Designing a minibinder against a putative Fis-like DNA-binding protein

The target, a putative Fis-like DNA-binding protein from Chromatiaceae: MNDGQSSGVPDFQEHEHEHESDQQSSQHPPLRECVRIALRSYLCSMGDHDIQGLYRLVMDEVEQPMLEAVLEHTKGNQCAAAEVLGISRGTLRKKLKKSAGQP

The starting binder, 65 residues long: SNPHFMSPKEFARFIALLLGVLLGDEEAIKAAEEMVEKIEKGEYKEEMKEPVEELKEILKALAAQ

Predicted starting complex, target first:
């Protein structure tokens, strides 16, 4: 009697070639670590030089392509884009005005 | 050929390129390759070479897929 158990086990591989599994992921560190290393190195390179406004400069640069990509995915639907981003629609509109340079 | 300080705006661009490359954005990948060349040629302070090694590993991983 092989009705439920023998037929329920897929003999196909659910994930891709195992040769590309966990060991390949160690070659691209997560964004979080890349940012940490880059910021540490940048600050070191600047030494005692004054750096102001770095937070907003970085956030504006990262935010703009993220907003554009999500809006392309949602075909301009701001409510859907806000849901993908996990922010309110009002917040999204404010950020889009800043990215577009609208008065 | 004196190395330059990377302006905060240029650094912000570097950070954005990290994100774009990780997301597989082709334009970001091209720009990242150009940034890697500039840093490796010594256009910026030596400390910027360490983060570029991380970016190069990401670029290699993408090219291998």
């Amino acid at each position: 009697m092989n009705d439920g158990q023998s037929s329920g086990v897929p003999d196909f591989q659910e994930h891709e070639h195992e040769h590309e599994s966990d060991q390949q992921s160690s070659q691209h560190p997560p964004l979080r670590e890349c940012v940490r290393i880059a910021l540490r190195s940048y600050l070191c390179s600047m030494g005692d030089h004054d750096i102001q406004g770095l937070y907003r400069l970085v956030m504006d640069e990262v935010e703009q392509p993220m907003l554009e990509a999500v809006l392309e995915h949602t075909k301009g639907n701001q409510c859907a884009a806000a849901e993908v981003l996990g922010i309110s629609r009002g917040t999204l509109r404010k950020k889009l005005k800043k990215s577009a340079g609208q008065p | 050929s004196n190395p330059h300080f990377m302006s905060p705006k240029e650094f912000a661009r570097f950070i954005a390129l990290l994100l774009g490359v990780l997301l597989g954005d082709e334009e970001a990948i091209k720009a990242a390759e150009e940034m890697v060349e500039k840093i490796e040629k010594g256009e910026y302070k030596e400390e910027m070479k360490e983060p570029v090694e991380e970016l190069k590993e990401i670029l290699k991983a993408l090219a291998a897929q």

The site is mostly helical. Nonpolar and aromatic target residues, including L31, I37, A38, Y42, V58 and V62, lie alongside polar S41, S45 and E61. The binder meets them with helix 1, helix 3 and nearby loops. All structures here are computed, and every effect on binding comes from a calculated score rather than an experiment. The starting design is the current lead until a variant outranks it.

1. What happens when A12K and M48E put charges into helices 1 and 3? Predicted affinity decreases sharply, and no reliable complex emerges. In the current lead, binder A12 sits against target L57, V58 and E61, and binder M48 against target Y42. Charged groups may be costly to bury in such largely nonpolar surroundings, though either edit could be responsible.

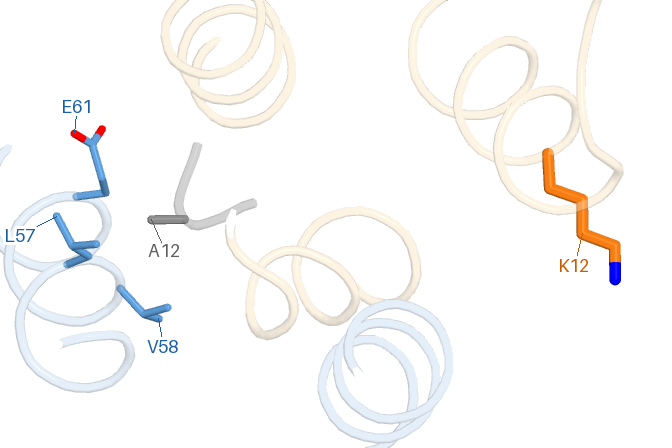
A12K, laid onto the earlier design's pose, with the old side chain gray, the new one orange, and target L57, V58 and E61 blue. Here and below, any dashes link polar atoms that lie close in one sampled model; the text goes by what most predictions agree on, which may be fewer bonds.

2. How does K45R in a loop fare with I58K in helix 3? The variant ranks worse. Arginine keeps lysine's contact with target S45, while position 58 trades packing against target H28 for a hydrogen bond to the backbone of target P29. That bond, which must compete with water, may not repay the lost packing.

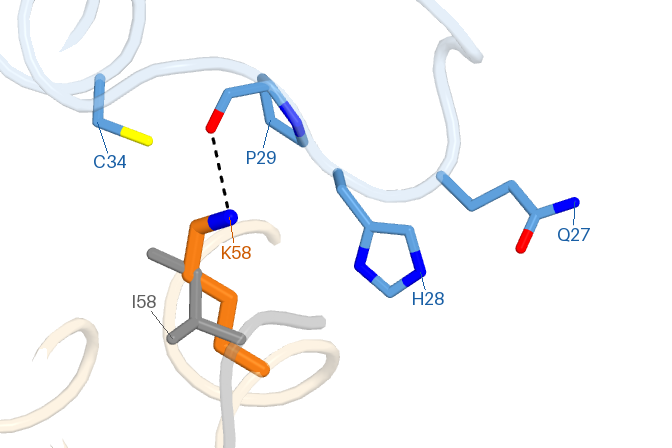
I58K beside target Q27, H28, P29 and C34.

3. What if F5Y adds a hydroxyl and E47Q removes a charge? Predicted binding is greatly reduced, and the binder's placement is uncertain. Binder F5 ordinarily lies against target S45, M46 and H49, while binder E47 touches target C44 and S45 and has a backbone hydrogen bond with S41. Even conservative edits seem able to unsettle this region.

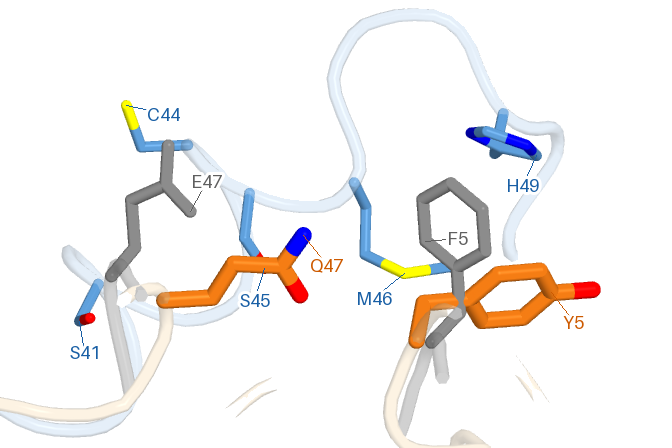
F5Y and E47Q with target S41, C44, S45, M46 and H49.

4. Where do M6L in the opening loop and E47W in helix 3 leave the design? It is far inferior by the score, with no dependable pose. Binder M6 has both packing and a backbone hydrogen bond with target Y42. Branched leucine may fit there less easily, or tryptophan may crowd target S41 and S45.

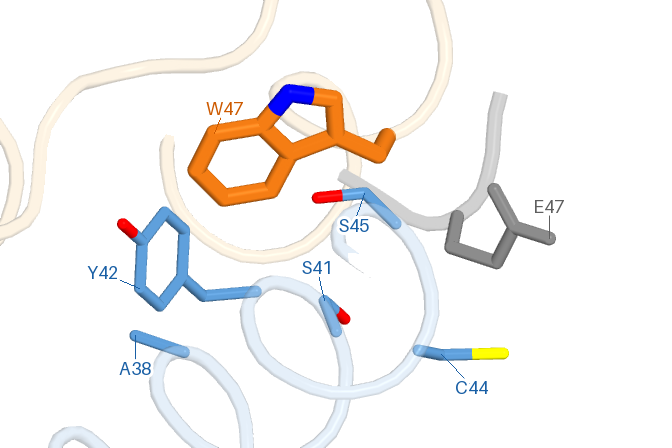
E47W among target A38, S41, Y42, C44 and S45.

5. What do two new aromatic side chains, S7Y and I15W, bring? The predicted effect is strongly negative, and the complex cannot be modelled with confidence. Binder S7 only grazes target Y42, whereas binder I15 in helix 1 fits against target V35 and V58. Tryptophan is plausibly too large for that space.

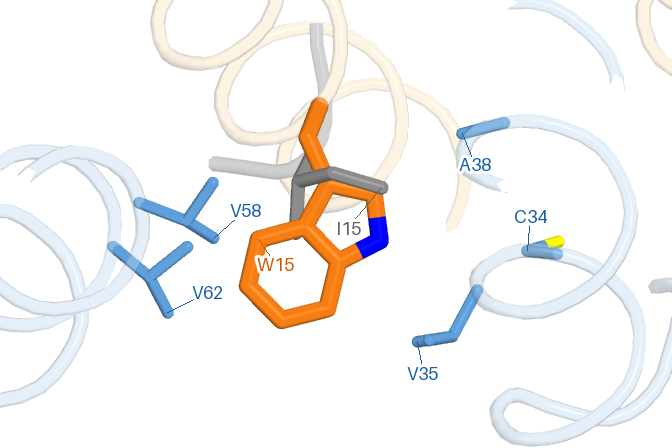
I15W facing target C34, V35, A38, V58 and V62.

6. How does the design respond to P8F in helix 1 and E50S in helix 3? It ranks far worse and lacks a trustworthy pose. The original proline contacts target I51, and the glutamate target I37. A bulky ring at the helix's start could interfere, as could serine's shorter reach.

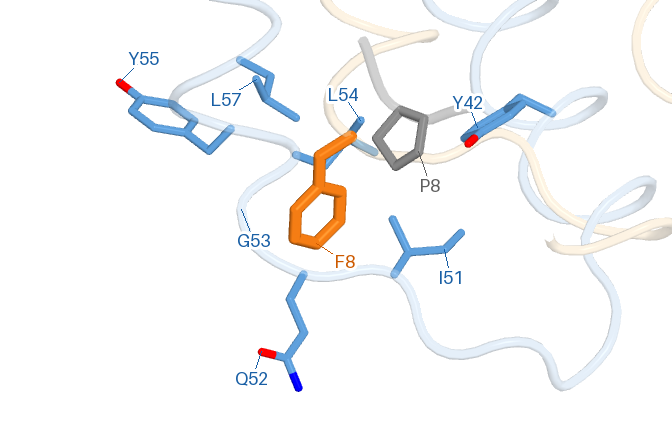
P8F, laid onto the earlier design's pose, near target Y42, I51, L54 and L57.

7. What comes of shortening two side chains with F5V and E57D? Predicted affinity decreases steeply, and the bound arrangement is unresolved. Binder E57 merely brushes target Q27, so suspicion falls on losing the F5 ring, whose spread across target S45, M46 and H49 would be hard for valine to match.

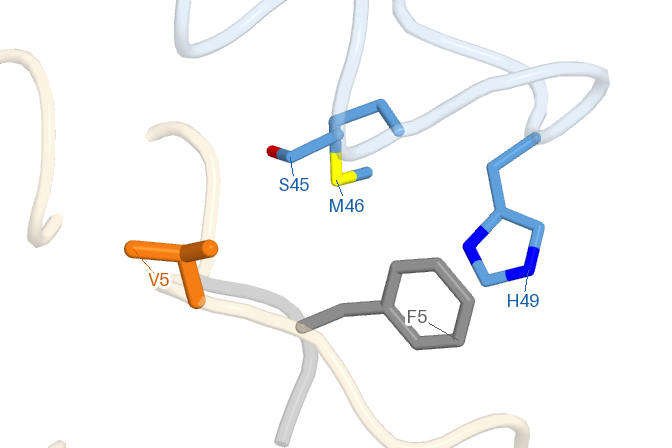
F5V next to target S45, M46 and H49.

8. What follows from L19V in helix 1 and E54I in helix 3? Predicted binding is improved, and this variant becomes the current lead. Binder V19 keeps leucine's contact with target V62 and adds target L31. Position 54 still meets target I37, now with a nonpolar side chain that probably suits it better than glutamate. Either edit, or both, may supply the gain.

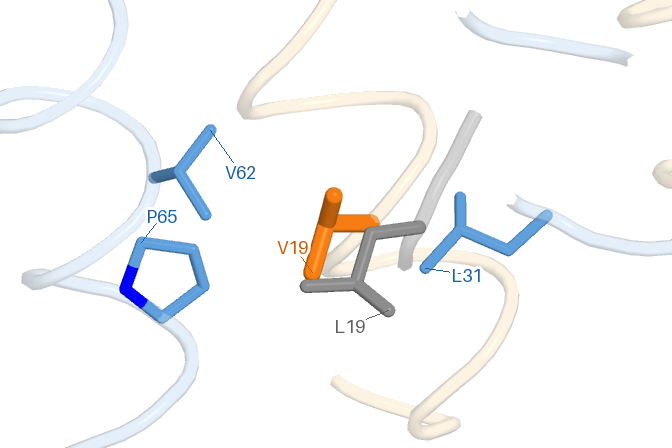
L19V with target L31, V62 and P65.

9. How do A16G and L22Y, both in helix 1, compare? The variant is superior by the score and takes over as the current lead, retaining V19 and I54. Where alanine rests on target E61, glycine only skims E61 and P65. Tyrosine keeps leucine's contact with target L31, extends to H28 and P30, and hydrogen-bonds to the L31 backbone. This makes binder Y22 the likelier contributor, though it is not tested alone.

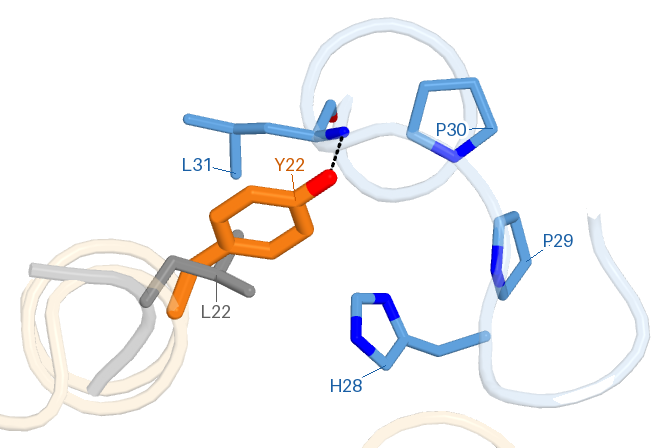
L22Y alongside target H28, P29, P30 and L31.

10. What about P8V together with M48S? The predicted effect is negative. Binder V8 keeps target I51 and adds L54, L57 and a backbone hydrogen bond with Y42. However, serine hardly reaches target S41, where methionine covers both S41 and Y42, and binder K45 and E47 lose packing against target S45 and C44, respectively. Losses around helix 3 seem to outweigh the gains.

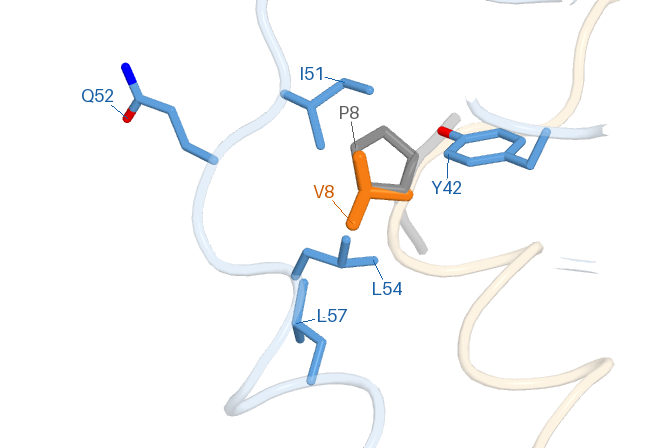
P8V amid target Y42, I51, L54 and L57.

11. Does the ranking move when S7M and E50F replace polar side chains with nonpolar ones? The variant ranks far worse. Position 7 stays marginal to target Y42, while position 50 switches from target I37 to S41. Binder K45 and E47 lose their packing in the target's C44–S45 stretch, suggesting that the ring displaces the start of helix 3.

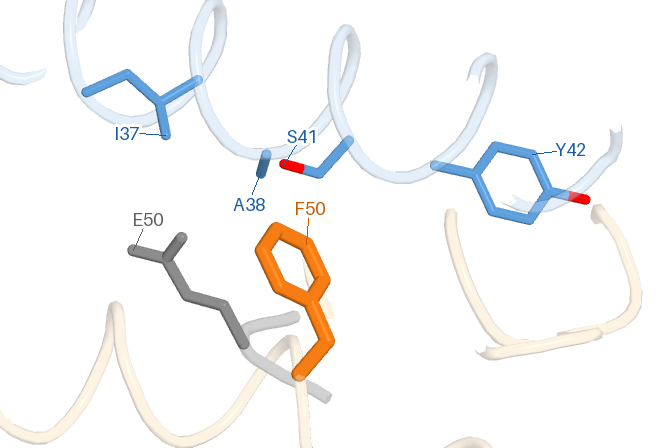
E50F near target I37, A38, S41 and Y42.

12. What is the effect of A12L paired with K45R? Predicted binding is heavily reduced, and no convincing complex forms in the model. Binder A12 nestles against target L57 and V58, where leucine may need more room. Arginine preserves the target S45 contact in variant 2, which points tentatively toward position 12.

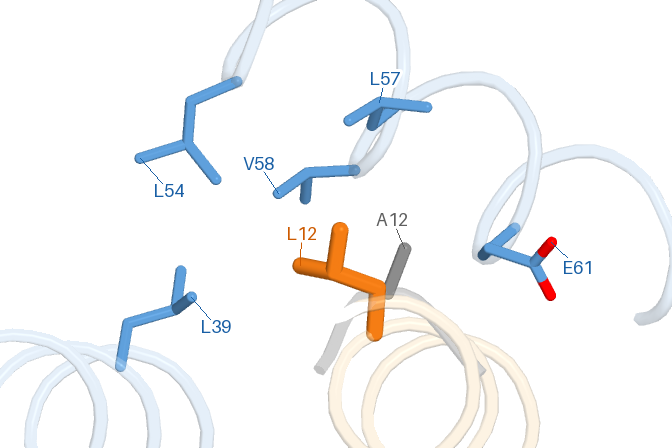
A12L facing target L39, L54, L57, V58 and E61.

13. How does the design take M6K plus I54E, a return to the original glutamate? Predicted affinity decreases markedly. Lysine gives up methionine's packing and backbone hydrogen bond with target Y42 and scarcely meets target M46, while binder F5 shifts from target M46 and H49 to Y42. Glutamate retains target I37 but loses C34. Both new charges may be poor matches for these surfaces.

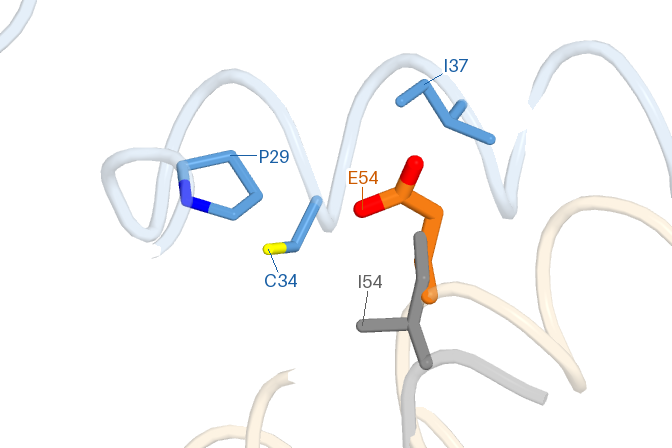
I54E beside target P29, C34 and I37.

14. What if P51E removes a proline from helix 3 while I58P introduces one? The result is inferior by the score. Binder P51 fits against target A38 and S41, but glutamate finds no lasting partner. The new proline has only a faint version of isoleucine's contact with target H28 and, lacking a backbone NH, may also distort the helix.

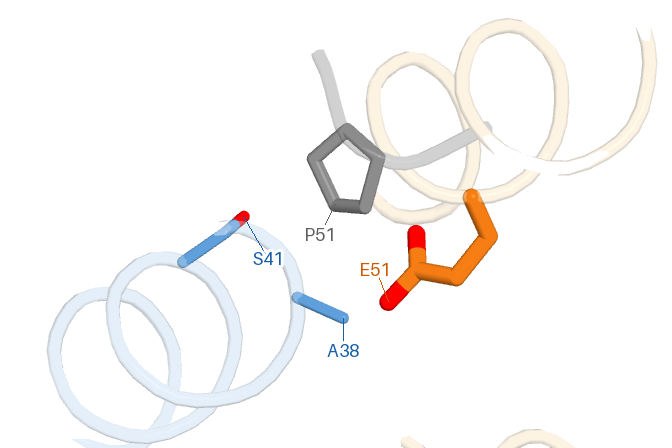
P51E opposite target A38 and S41.

15. What do the neighbouring edits S7Y and P8I do? Predicted binding is essentially unchanged, so the current lead stays. Tyrosine, like serine, just grazes target Y42. Isoleucine exchanges target I51 for L54, L57 and a backbone hydrogen bond with Y42, while binder Y22 loses target H28. Gains and losses may cancel. The tolerance of S7Y here also makes I15W the likelier problem in variant 5.

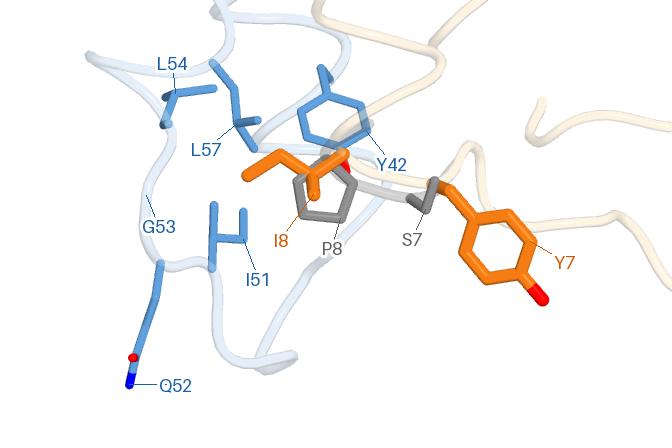
P8I and S7Y with target Y42, I51, L54 and L57.

16. Where does restoring alanine with G16A, alongside Y22V, place the design? It ranks much worse. Alanine gains packing against target E61 and V62, but valine keeps only target L31, without tyrosine's hydrogen bond or its reach to H28 and P30. Farther away, binder M6 and F11 lose packing against target Y42 and V58, respectively. This supports a role for binder Y22, still without separating it from G16.

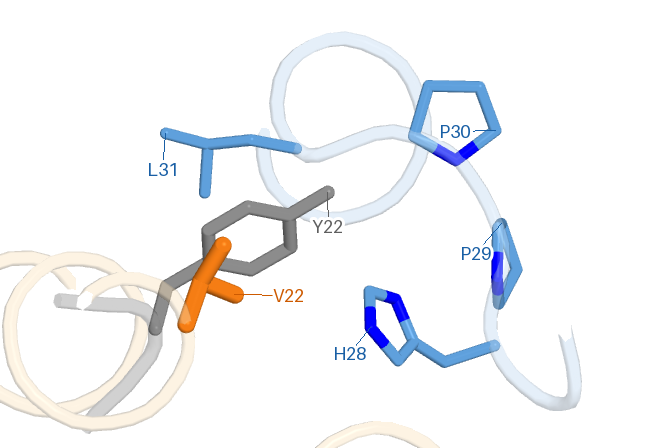
Y22V alongside target H28, P29, P30 and L31.

17. How do A12L and E47Q behave together? Their predicted effect is strongly negative. Leucine keeps target L57 and V58 and adds E61, yet binder F11 and I15 both lose target V58, as though the larger side chain props helix 1 away. Glutamine replaces glutamate's contacts, including the backbone hydrogen bond with target S41, with packing against Y42 and a hydrogen bond to S45. That rearrangement may also contribute.

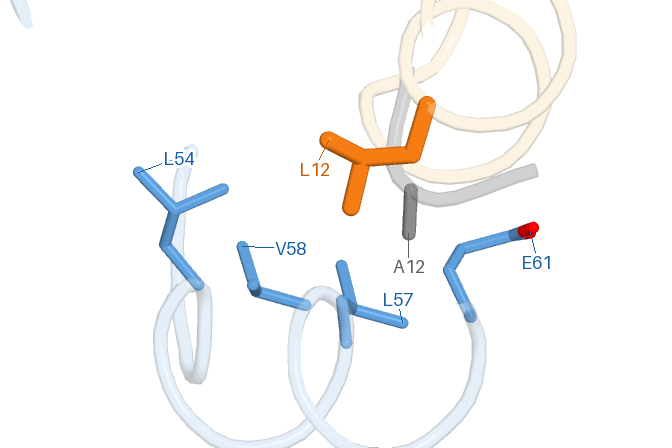
A12L near target L54, L57, V58 and E61.

The best design overall is variant 9, which carries A16G, L19V, L22Y and E54I and ranks far better than the start, with a confidently predicted interface.

Its sequence: SNPHFMSPKEFARFIGLLVGVYLGDEEAIKAAEEMVEKIEKGEYKEEMKEPVEILKEILKALAAQ

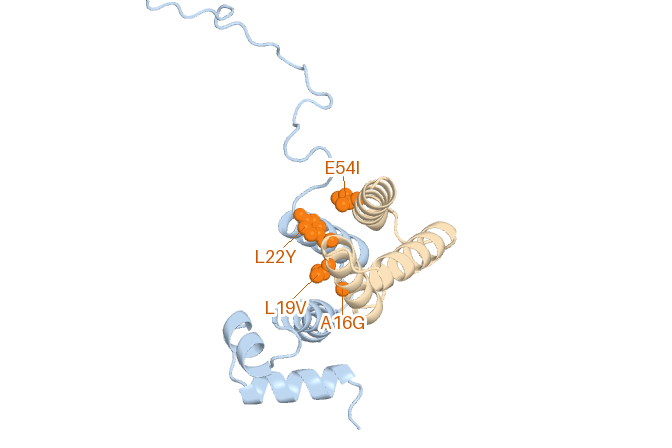
The whole final complex, with the target pale blue, the binder pale orange, and side chains that differ from the start as orange spheres.

What does this target want from a binder? The predictions favor a nonpolar face on helix 1, where binder F11, A12, I15, L18 and V19 cover target residues including C34, A38, Y42, V58 and V62. They favor small residues at binder positions 12 and 16, and a tyrosine at 22 that spans target H28, P30 and L31 and bonds to the backbone. Binder R13 adds a modelled salt bridge with target E61, although no edit tests it.

On helix 3, the favored arrangement has a nonpolar I54 against target C34 and I37, with binder E47, M48, E50, P51 and I58 retained. In the opening loop it keeps F5 against target M46 and H49, and M6 against target Y42. Binder positions 7 and 8 accept some change, without predicted benefit.

The predictions disfavor extra bulk at binder positions 12, 15 and 50, charges at 6, 48, 51, 54 and 58, and even conservative replacement of F5 or E47. Because the edits come in pairs, each of these preferences is an inference. Across the variants, the predictions favor adding contacts only where the rest of the interface stays seated.